# Fitting an antibody to the helical face of HigA

An exposed aromatic ring and an exposed arginine make different demands on a binder: the ring offers a greasy surface to cover, while the arginine needs polar partners to replace the water it gives up. This site, on a bacterial addiction module antidote protein of the HigA family, sets both kinds of side chain close together on a largely helical surface.

Target sequence: MGVSRRTVNEVCTGKRTVTVETALMLAKVFDNTPDFWLNLQRRNDIWNVFHIPEKKARIDKARPLRDAFAGV

The binder is an antibody Fv, starting from: VH: QVQLVQSGGGVVQPRRSLRLSCAASGFTFSSYGMHWVRQAPGKGLEWVAVIYDNGINKYYADSVKGRFTVSRDNSKNTLYLQMNSLRAEDTSVYYCAREMKVTGSSGGFVLALDTWGQGTLVTVSS VL: QPVLTQPPSASGSPGQRVTISCSGSSSAFAAVAVNWYQQLPGTAPKLLIYSNNKRPSGVPDRFSGSKSGTSASLAISGLQSEDEAVYYCAAPGSNNPNEVVFGGGTKLTVL

Modelled complex:
């Protein structure tokens, strides 16, 4: 099997980072898509970013491109 | 007690719009992902959409993508579903549901819906 | 995209044990946990089993779940007339784990 049960459990609980290489390998092993594994990682990353106050504050300062043109 | 109370259903004509509401109480609404699930008369359950606590992370079923918008107002503890360009096949009871917080698993990734609203009927009929 | 297949119906007599199966793609099924929902007539679904075999608070221990290989199973022991309901299995989507896929449902009749 090219992937341990511990690795899968750690990915599913957010304890292990899913790289693109790992996502491709897991998709082959489980016969699902790399997107499943990458979206699992994305889920964790987005949650972590919004729960770090200084990172959230930087995101909250971003403005839509439409607003940048409206000021002309 | 954890509770989801729904409103906003009714009978509408095709290509019209309707907004559903789901009011939460008994838990910290702003810390939970929230889902919409529908059920056509006499049929099974179909997942529709999810919105996470940040109000930005949203996903939709292909059948509603581009027509429905999920949103939330954490200050009012309320979840919404804006349904545009309604079709006859959108006729269903619509449920809101809370995503369970799960901290461990050895049997695969867990996504469970632990609390459900009472459902609201949307009928799309000419 | 994954299809969760359930028998459309099941039946049992009071006091008996009944099982309801749920099957999906063989390998992909190992990446996701199966949940079970009970829907009594005219009511909203209720979470019955999560994480393959765990019961939420308030669900009696006569309801149990298991998952092995390509299938999952809900077992109801000591069958009671109030168990007459539609039972759905569910799992995260195969492309996006934030999405939910439901089985077609199994209508349980208590004879």
């Amino acid at each position: 099997m090219g992937v341990s049960r511990r690795t899968v459990n750690e990915v599913c609980t957010g304890k292990r980072t899913v790289t693109v290489e790992t996502a491709l390998m897991l998709a082959k092993v489980f016969d699902n898509t790399p997107d499943f594994w990458l979206n699992l990682q994305r889920r964790n990353d987005i949650w972590n970013v919004f729960h770090i106050p200084e990172k959230k504050a930087r995101i909250d300062k971003a403005r839509p491109l439409r607003d940048a043109f409206a000021g002309v | 007690q954890v509770q989801l109370v729904q409103s906003g259903g009714g009978v509408v004509q095709p290509r019209r719009s309707l907004r559903l509401s789901c009011a939460a109480s008994g838990f910290t609404f702003s810390s939970y992902g929230m889902h919409w699930v529908r059920q056509a008369p006499g049929k099974g359950l179909e997942w529709v959409a999810v919105i996470y606590d940040n109000g930005i992370n949203k996903y939709y079923a292909d059948s509603v993508k581009g027509r429905f918008t999920v949103s939330r107002d954490n200050s009012k503890n309320t979840l919404y579903l804006q349904m545009n360009s309604l079709r006859a096949e959108d006729t269903s009871v619509y449920y809101c549901a809370r995503e369970m917080k799960v901290t461990g698993s050895s049997g695969g990734f867990v996504l469970a819906l632990d609390t459900w609203g009472q459902g609201t009927l949307v009928t799309v009929s000419s | 995209q994954p299809v969760l297949t359930q028998p459309p119906s099941a039946s049992g007599s009071p006091g008996q044990r009944v099982t309801i199966s749920c099957s999906g793609s063989s390998s992909a099924f190992a990446a996701v946990a199966v949940n079970w929902y009970q829907q009594l007539p005219g009511t909203a679904p209720k979470l019955l089993i999560y994480s393959n075999n765990k019961r939420p608070s308030g669900v009696p221990d006569r309801f149990s779940g298991s998952k092995s290989g390509t299938s999952a199973s809900l077992a109801i022991s000591g069958l009671q007339s109030e168990d007459e309901a539609v039972y759905y299995c569910a799992a995260p989507g195969s492309n996006n784990p934030n999405e939910v896929v439901f089985g077609g449902g199994t209508k349980l009749t208590v004879l």

Every structure and binding effect described here is inferred by computation, and none has been measured. Binder residues are marked HC (heavy chain) or LC (light chain), and unmarked residues belong to the target. Numbering runs sequentially along each chain and follows no antibody scheme. Each mutant is built on the best design so far, the incumbent, and compared with it.

## Around the target's Arg43 and Phe30

We begin with HC Phe109→Leu + LC Ser27→Ile. The phenylalanine, in CDR-H3, rests against Cys12, Leu40 and Arg43, and the serine, in CDR-L1, against Phe30. If these changes were made, binding would probably be compromised. The mutant has no reliable modelled pose, so its contacts are unknown. Leucine may cover less than the ring does, or isoleucine may crowd its loop; the starting design stays.

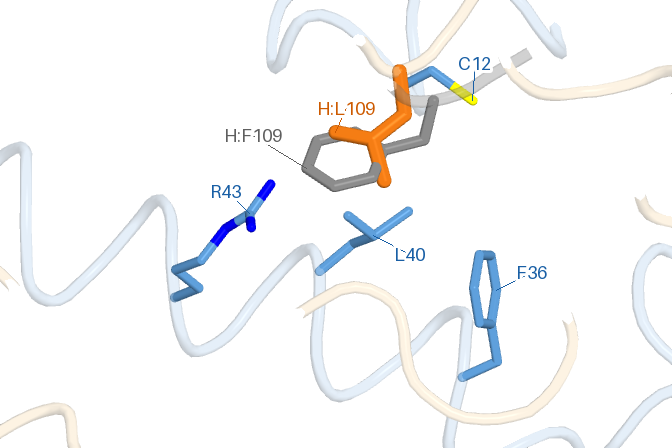
HC Phe109→Leu near Cys12, Phe36, Leu40 and Arg43, with the old side chain gray, the new one orange and target residues blue. Each close-up shows one of several predicted models, with close polar atoms joined by dashes; the text follows the consensus of the predictions, so the two can differ.

In LC Ala31→Pro + LC Asn96→Gln, the alanine lies against Phe30, Phe36 and Trp37, while the asparagine only grazes Asn39. For this mutant, predicted association is favored over the incumbent. The proline sits on Phe30 and Trp37, the longer glutamine reaches Asn39, and LC Asn95 settles against Thr33. Proline may stiffen the loop while offering the aromatics a nonpolar ring, though the credit cannot be divided. Both changes carry forward.

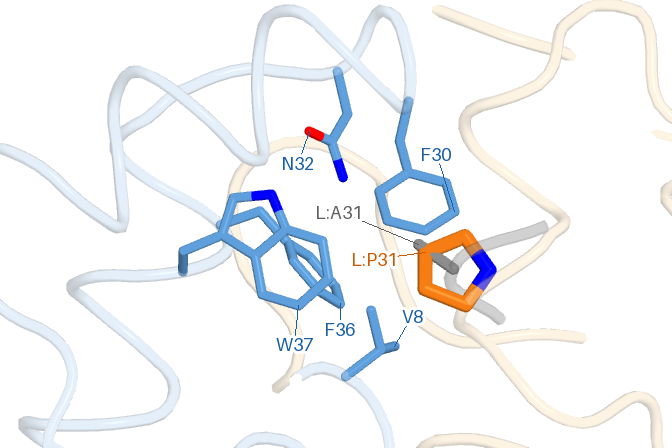
LC Ala31→Pro with Val8, Phe30, Asn32, Phe36 and Trp37.

Next is HC Gly33→Phe + HC Lys101→Arg + HC Gly108→Tyr. The first two residues make no steady contact, and HC Gly108 brushes Cys12. This variant is predicted to bind better. HC Phe33 now lies against Arg43 and HC Arg101 against Trp47, while HC Tyr108 only skims Cys12 and Thr13. HC Tyr52 trades its hydrogen bond to Arg43 for packing on Arg43 and Ile46. Arginines pair well with aromatic rings, and such a pairing in each direction may explain the gain. All three changes are kept.

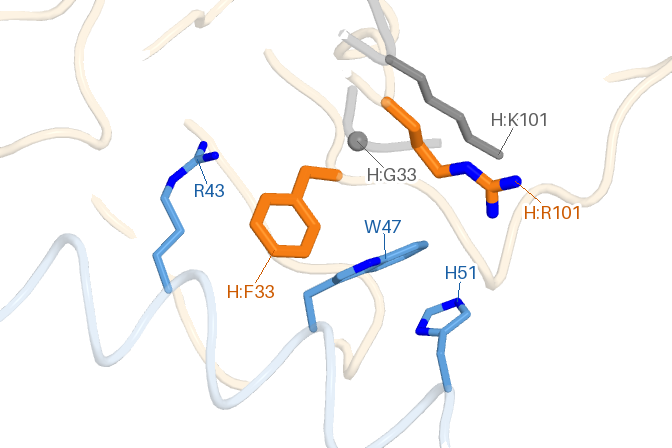
HC Gly33→Phe + HC Lys101→Arg with Arg43, Trp47 and His51.

HC Asn57→Val + HC Phe109→Trp + LC Ser94→Asn alters a residue just touching Ile46, the ring on Cys12, Leu40 and Arg43, and a serine skirting Asn32, Thr33 and Phe36. The variant is expected to be a far weaker binder than the incumbent and is dropped. No dependable pose emerges. Both smaller and larger replacements for HC Phe109 have now fared poorly, which suggests a size-specific fit, though neither was tested alone.

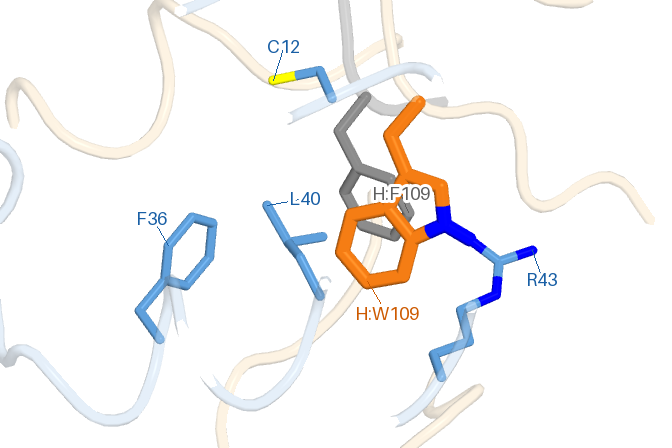
HC Phe109→Trp with Cys12, Phe36, Leu40 and Arg43.

## The light-chain loops beside Thr33 and Phe36

Consider LC Gly93→Tyr + LC Asn95→Tyr. The glycine brushes Phe36, and the asparagine both rests on Thr33 and makes a backbone hydrogen bond with it. The pair leaves a weaker binder in the prediction and is not kept. LC Tyr93 still hardly meets Phe36, and LC Tyr95 lies on Asn32, giving up Thr33. HC Glu99 and HC Leu111 gain packing, but HC Phe109 loses Cys12 and LC Ser27 loses Phe30. The bulky rings may shift the binder's seating.

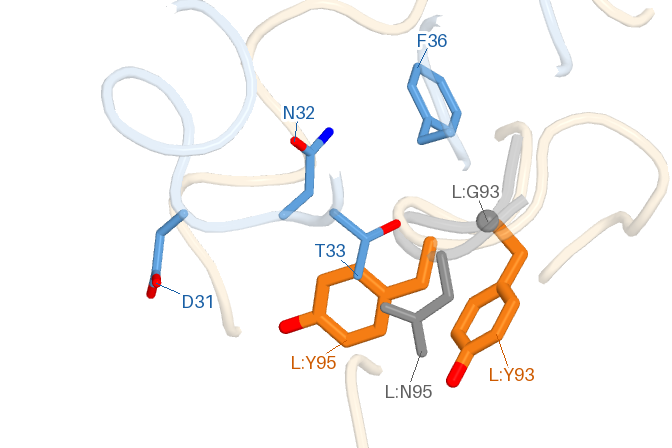
LC Asn95→Tyr + LC Gly93→Tyr with Asp31, Asn32, Thr33 and Phe36.

In LC Ser26→Asp + LC Val32→Ile, the serine is in faint contact with Phe30 and Asp31, and the valine with Phe36. With these changes, binding would probably suffer, so the incumbent stands. The isoleucine does reach Phe36, but the aspartate has no steady partner, and LC Pro97 loses its backbone hydrogen bond to Arg43. Repulsion between the new carboxylate and the target's Asp31 may contribute.

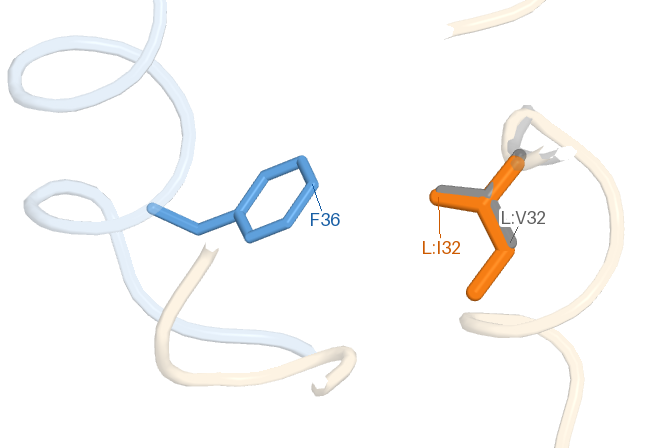
LC Val32→Ile with Phe36.

HC Phe33→Ser + LC Gly93→Leu replaces the ring on Arg43 and, again, the glycine beside Phe36. Predicted association is strongly disfavored relative to the incumbent, which remains. The mutant cannot be placed with confidence. Serine is too small to cover the arginine as a ring can, and the LC loop may need glycine's compactness or flexibility; either could matter.

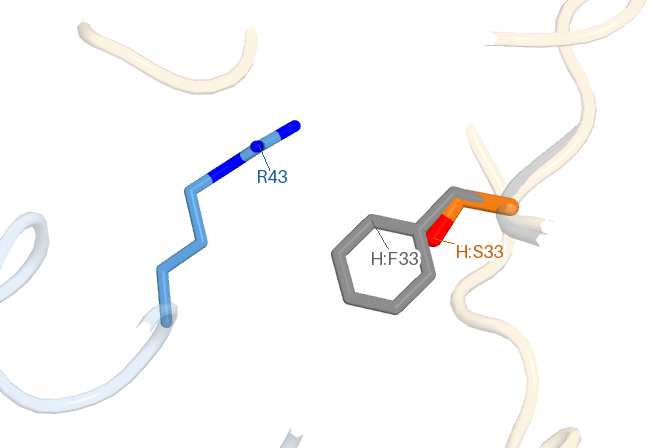
HC Phe33→Ser beside Arg43, with the mutant laid onto the earlier design's pose.

## From the Phe50 rim across the helical face

HC Asp53→Asn + LC Gln96→Ser involves two marginal contacts: the aspartate with Trp47, Phe50 and His51, and the glutamine, in this incumbent, with Phe36. The variant is computed to bind better, and both changes are retained. The new residues also touch only lightly, the asparagine at Ile46, Trp47 and Phe50 and the serine at Phe36. Elsewhere, HC Glu99 closes on Trp47, and HC Leu111 and LC Pro97 on Arg43. Removing a charge beside hydrophobic side chains may lower the cost of shedding water and let the center tighten.

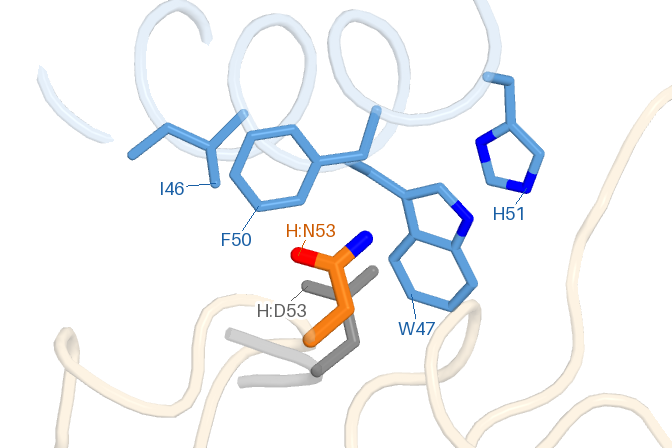
HC Asp53→Asn with Ile46, Trp47, Phe50 and His51.

Now take HC Glu99→Gly + HC Gly107→Phe + LC Pro97→Leu. The glutamate forms a salt bridge with Arg43 and rests on Trp47, and the glycine skims Val8, Asn9, Cys12 and Thr13. The proline lies against Phe36, Asn39, Leu40 and Arg43, with its backbone hydrogen-bonded to the arginine. This variant is predicted to be much weaker than the incumbent and is discarded. The leucine preserves the proline's contacts, and HC Phe107 gains Val8 and Asn9. However, the salt bridge disappears, along with the hydrogen bond from LC Asn98 to Arg43. Extra packing probably cannot pay for enclosing an arginine without its countercharge.

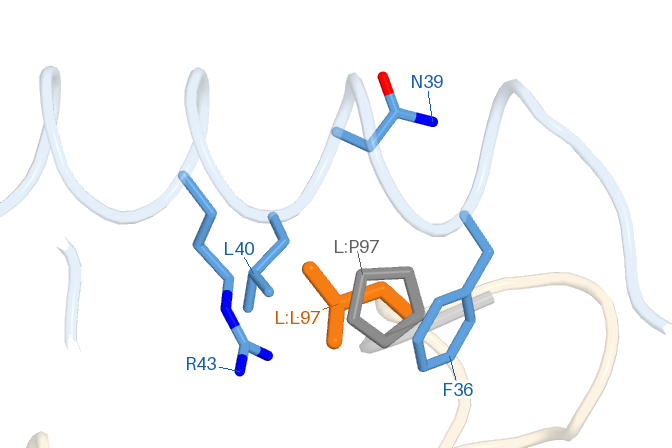
LC Pro97→Leu with Phe36, Asn39, Leu40 and Arg43.

In LC Ala28→Leu + LC Asn95→Arg, the alanine shares a backbone-to-backbone hydrogen bond with Phe30, while the asparagine now only grazes Thr33 and Phe36. The changes leave the binder weaker in the model and are set aside. The leucine spreads over Phe30, Phe36 and Trp37 but loses the hydrogen bond, and the new arginine scarcely meets Phe36. LC Ala30, LC Pro31 and LC Pro97 each lose packing, so the leucine may be displacing neighbors that already fit.

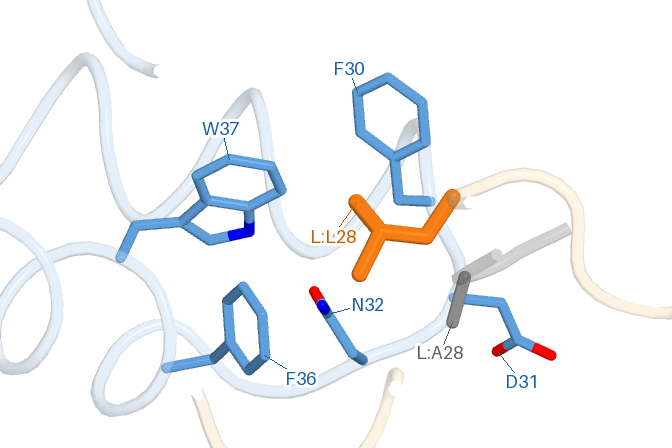
LC Ala28→Leu with Phe30, Asp31, Asn32, Phe36 and Trp37.

HC Asn54→Ile + HC Tyr59→Gln + HC Leu111→Trp changes an asparagine brushing Ile46 and Phe50, a tyrosine without steady contact, and the leucine on Arg43. Binding would probably be severely compromised, and the incumbent holds. The isoleucine gains Phe50 and the glutamine stays clear of the target, while the tryptophan hardly touches Leu40 or Arg43. HC Glu99 loses Trp47, HC Phe109 loses Cys12, and LC Pro97 loses its hydrogen bond. The indole may be too large for this central position.

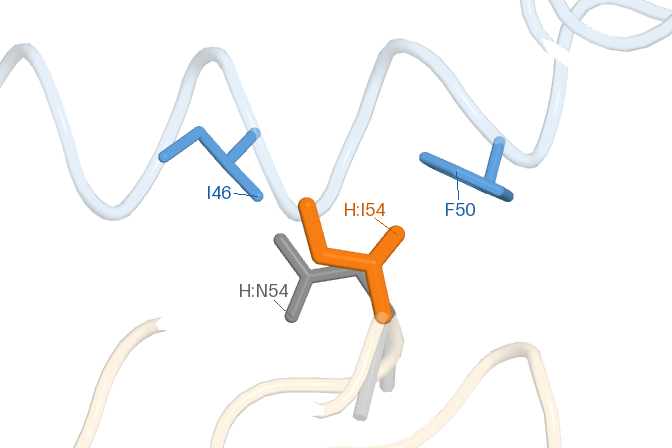
HC Asn54→Ile with Ile46 and Phe50.

## The CDR1 loops against Trp47 and Trp37

In HC Phe33→Gly + HC Tyr108→Ile + LC Ser94→Val, the phenylalanine covers Arg43 and, by now, Trp47. The tyrosine skims Cys12 and Thr13, and the serine Asn32 and Phe36. Predicted association is heavily disfavored, so nothing is kept. The glycine just brushes Trp47, and the other two positions remain marginal. Arg43 also loses its contacts with HC Leu111 and LC Pro97, suggesting that the ring helps organize the arginine's surroundings.

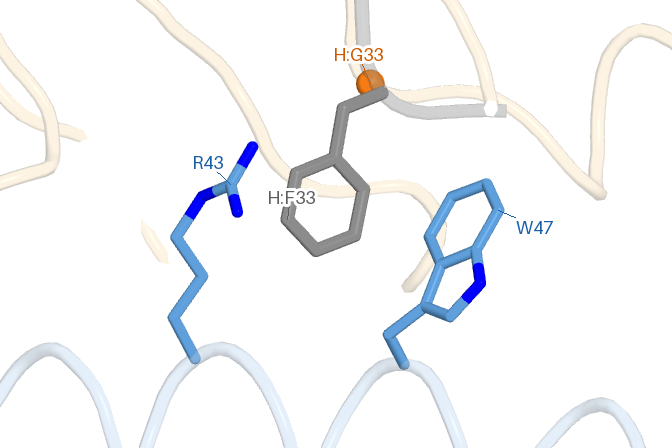
HC Phe33→Gly with Arg43 and Trp47.

HC Phe33→Gly + HC Tyr108→Gly + LC Ser94→Leu revisits those positions, starting from the same contacts. The variant is expected to bind worse and is also dropped. The same contacts around Arg43 vanish, although LC Asn95 gains a hydrogen bond to the Thr33 backbone. The shared loss points to the missing ring. The smaller setback must involve HC 108 or LC 94, whose faint contacts do not explain it.

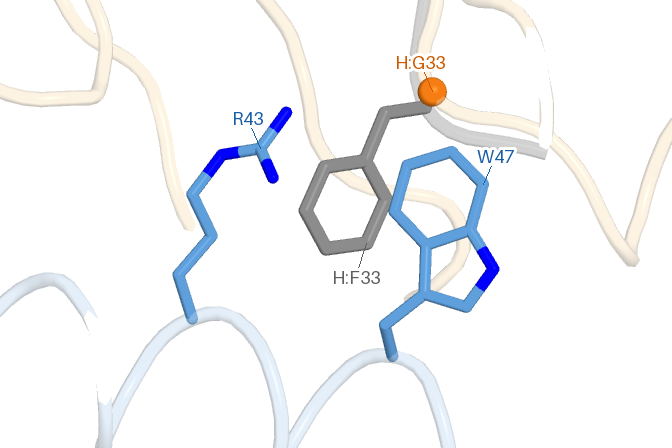
HC Phe33→Gly in this mutant, with Arg43 and Trp47.

HC Tyr32→Arg + HC Phe33→Asn + LC Pro31→Ile replaces a ring on Trp47, the ring on Arg43 and Trp47, and the proline on Phe30 and Trp37. The modelled variant is a much weaker binder than the incumbent, which stays. Both new HC residues make only glancing contact. The isoleucine reaches further, adding Val8, Cys12 and Phe36, but Phe30 loses its backbone bond with LC Ala28 and its packing with LC Ala30. Lost aromatic cover and a disturbed LC loop could both contribute.

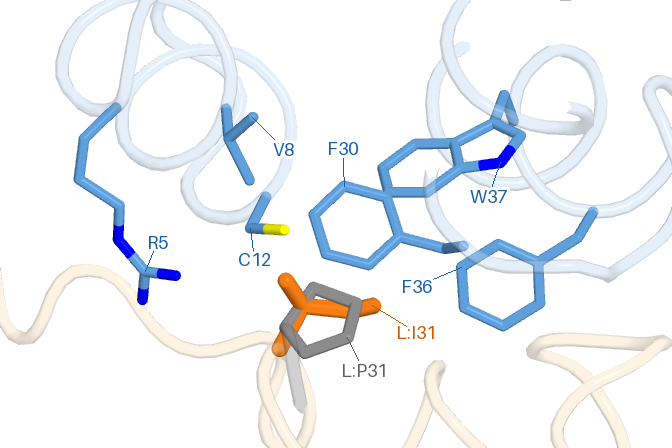
LC Pro31→Ile with Arg5, Val8, Cys12, Phe30, Phe36 and Trp37.

In HC Asn53→Ser + LC Pro31→Ala, the asparagine lightly touches Ile46, Trp47 and Phe50, and the proline rests on Phe30 and Trp37. The pair leaves a weaker predicted binder and is not adopted. The serine meets Phe50, and HC Ser31 gains hydrogen bonds with Phe50 and His51. Yet the alanine holds only Phe30, and LC Ala30 again slips off that ring, consistent with proline shaping the loop.

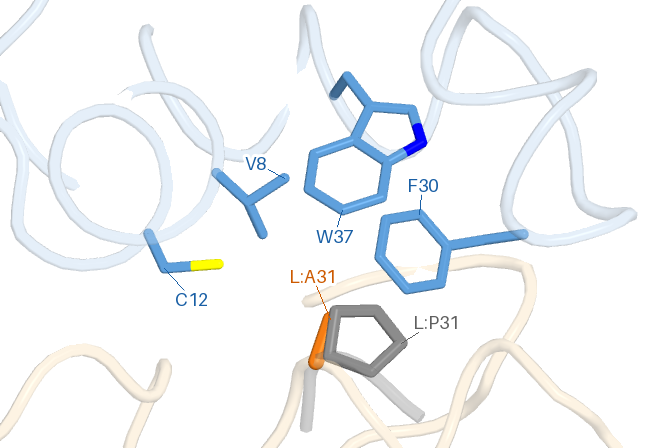
LC Pro31→Ala with Val8, Cys12, Phe30 and Trp37.

## The interface as a whole

The best design carries HC Gly33→Phe + HC Asp53→Asn + HC Lys101→Arg + HC Gly108→Tyr + LC Ala31→Pro + LC Asn96→Ser. It is predicted to bind far better than the starting design, with moderate confidence in the modelled interface.

Its sequence is: VH: QVQLVQSGGGVVQPRRSLRLSCAASGFTFSSYFMHWVRQAPGKGLEWVAVIYNNGINKYYADSVKGRFTVSRDNSKNTLYLQMNSLRAEDTSVYYCAREMRVTGSSGYFVLALDTWGQGTLVTVSS VL: QPVLTQPPSASGSPGQRVTISCSGSSSAFAPVAVNWYQQLPGTAPKLLIYSNNKRPSGVPDRFSGSKSGTSASLAISGLQSEDEAVYYCAAPGSNSPNEVVFGGGTKLTVL

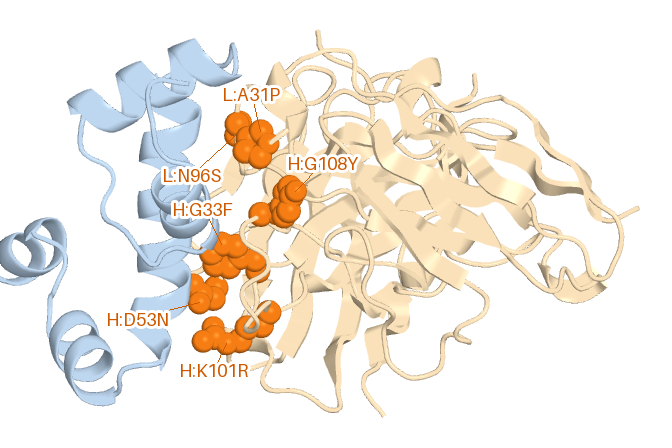
The whole final complex, with the target pale blue, the binder pale orange and side chains that differ from the start as orange spheres.

Because changes always came in groups, preferences at single positions remain inferences. The predictions favor enclosing Arg43 while satisfying its polar needs: a carboxylate at HC 99, hydrogen bonds from LC Asn98 and the LC Pro97 backbone, aromatic rings at HC 33, 52 and 109, and a leucine at HC 111. Trp47 is best served by flat side chains, here HC Tyr32, HC Phe33 and HC Arg101, with a neutral amide nearby at HC 53. Phe30 and Trp37 suit a compact CDR-L1, with small residues at LC 27, 28 and 30, proline at LC 31, and the backbone bond to Phe30 intact.

The predictions disfavor removing the salt bridge, shrinking HC Phe33, putting tryptophan at HC 109 or 111, and crowding LC 93 to 95. Above all, they discourage buying new packing at the expense of the contacts that hold Arg43 and Phe30.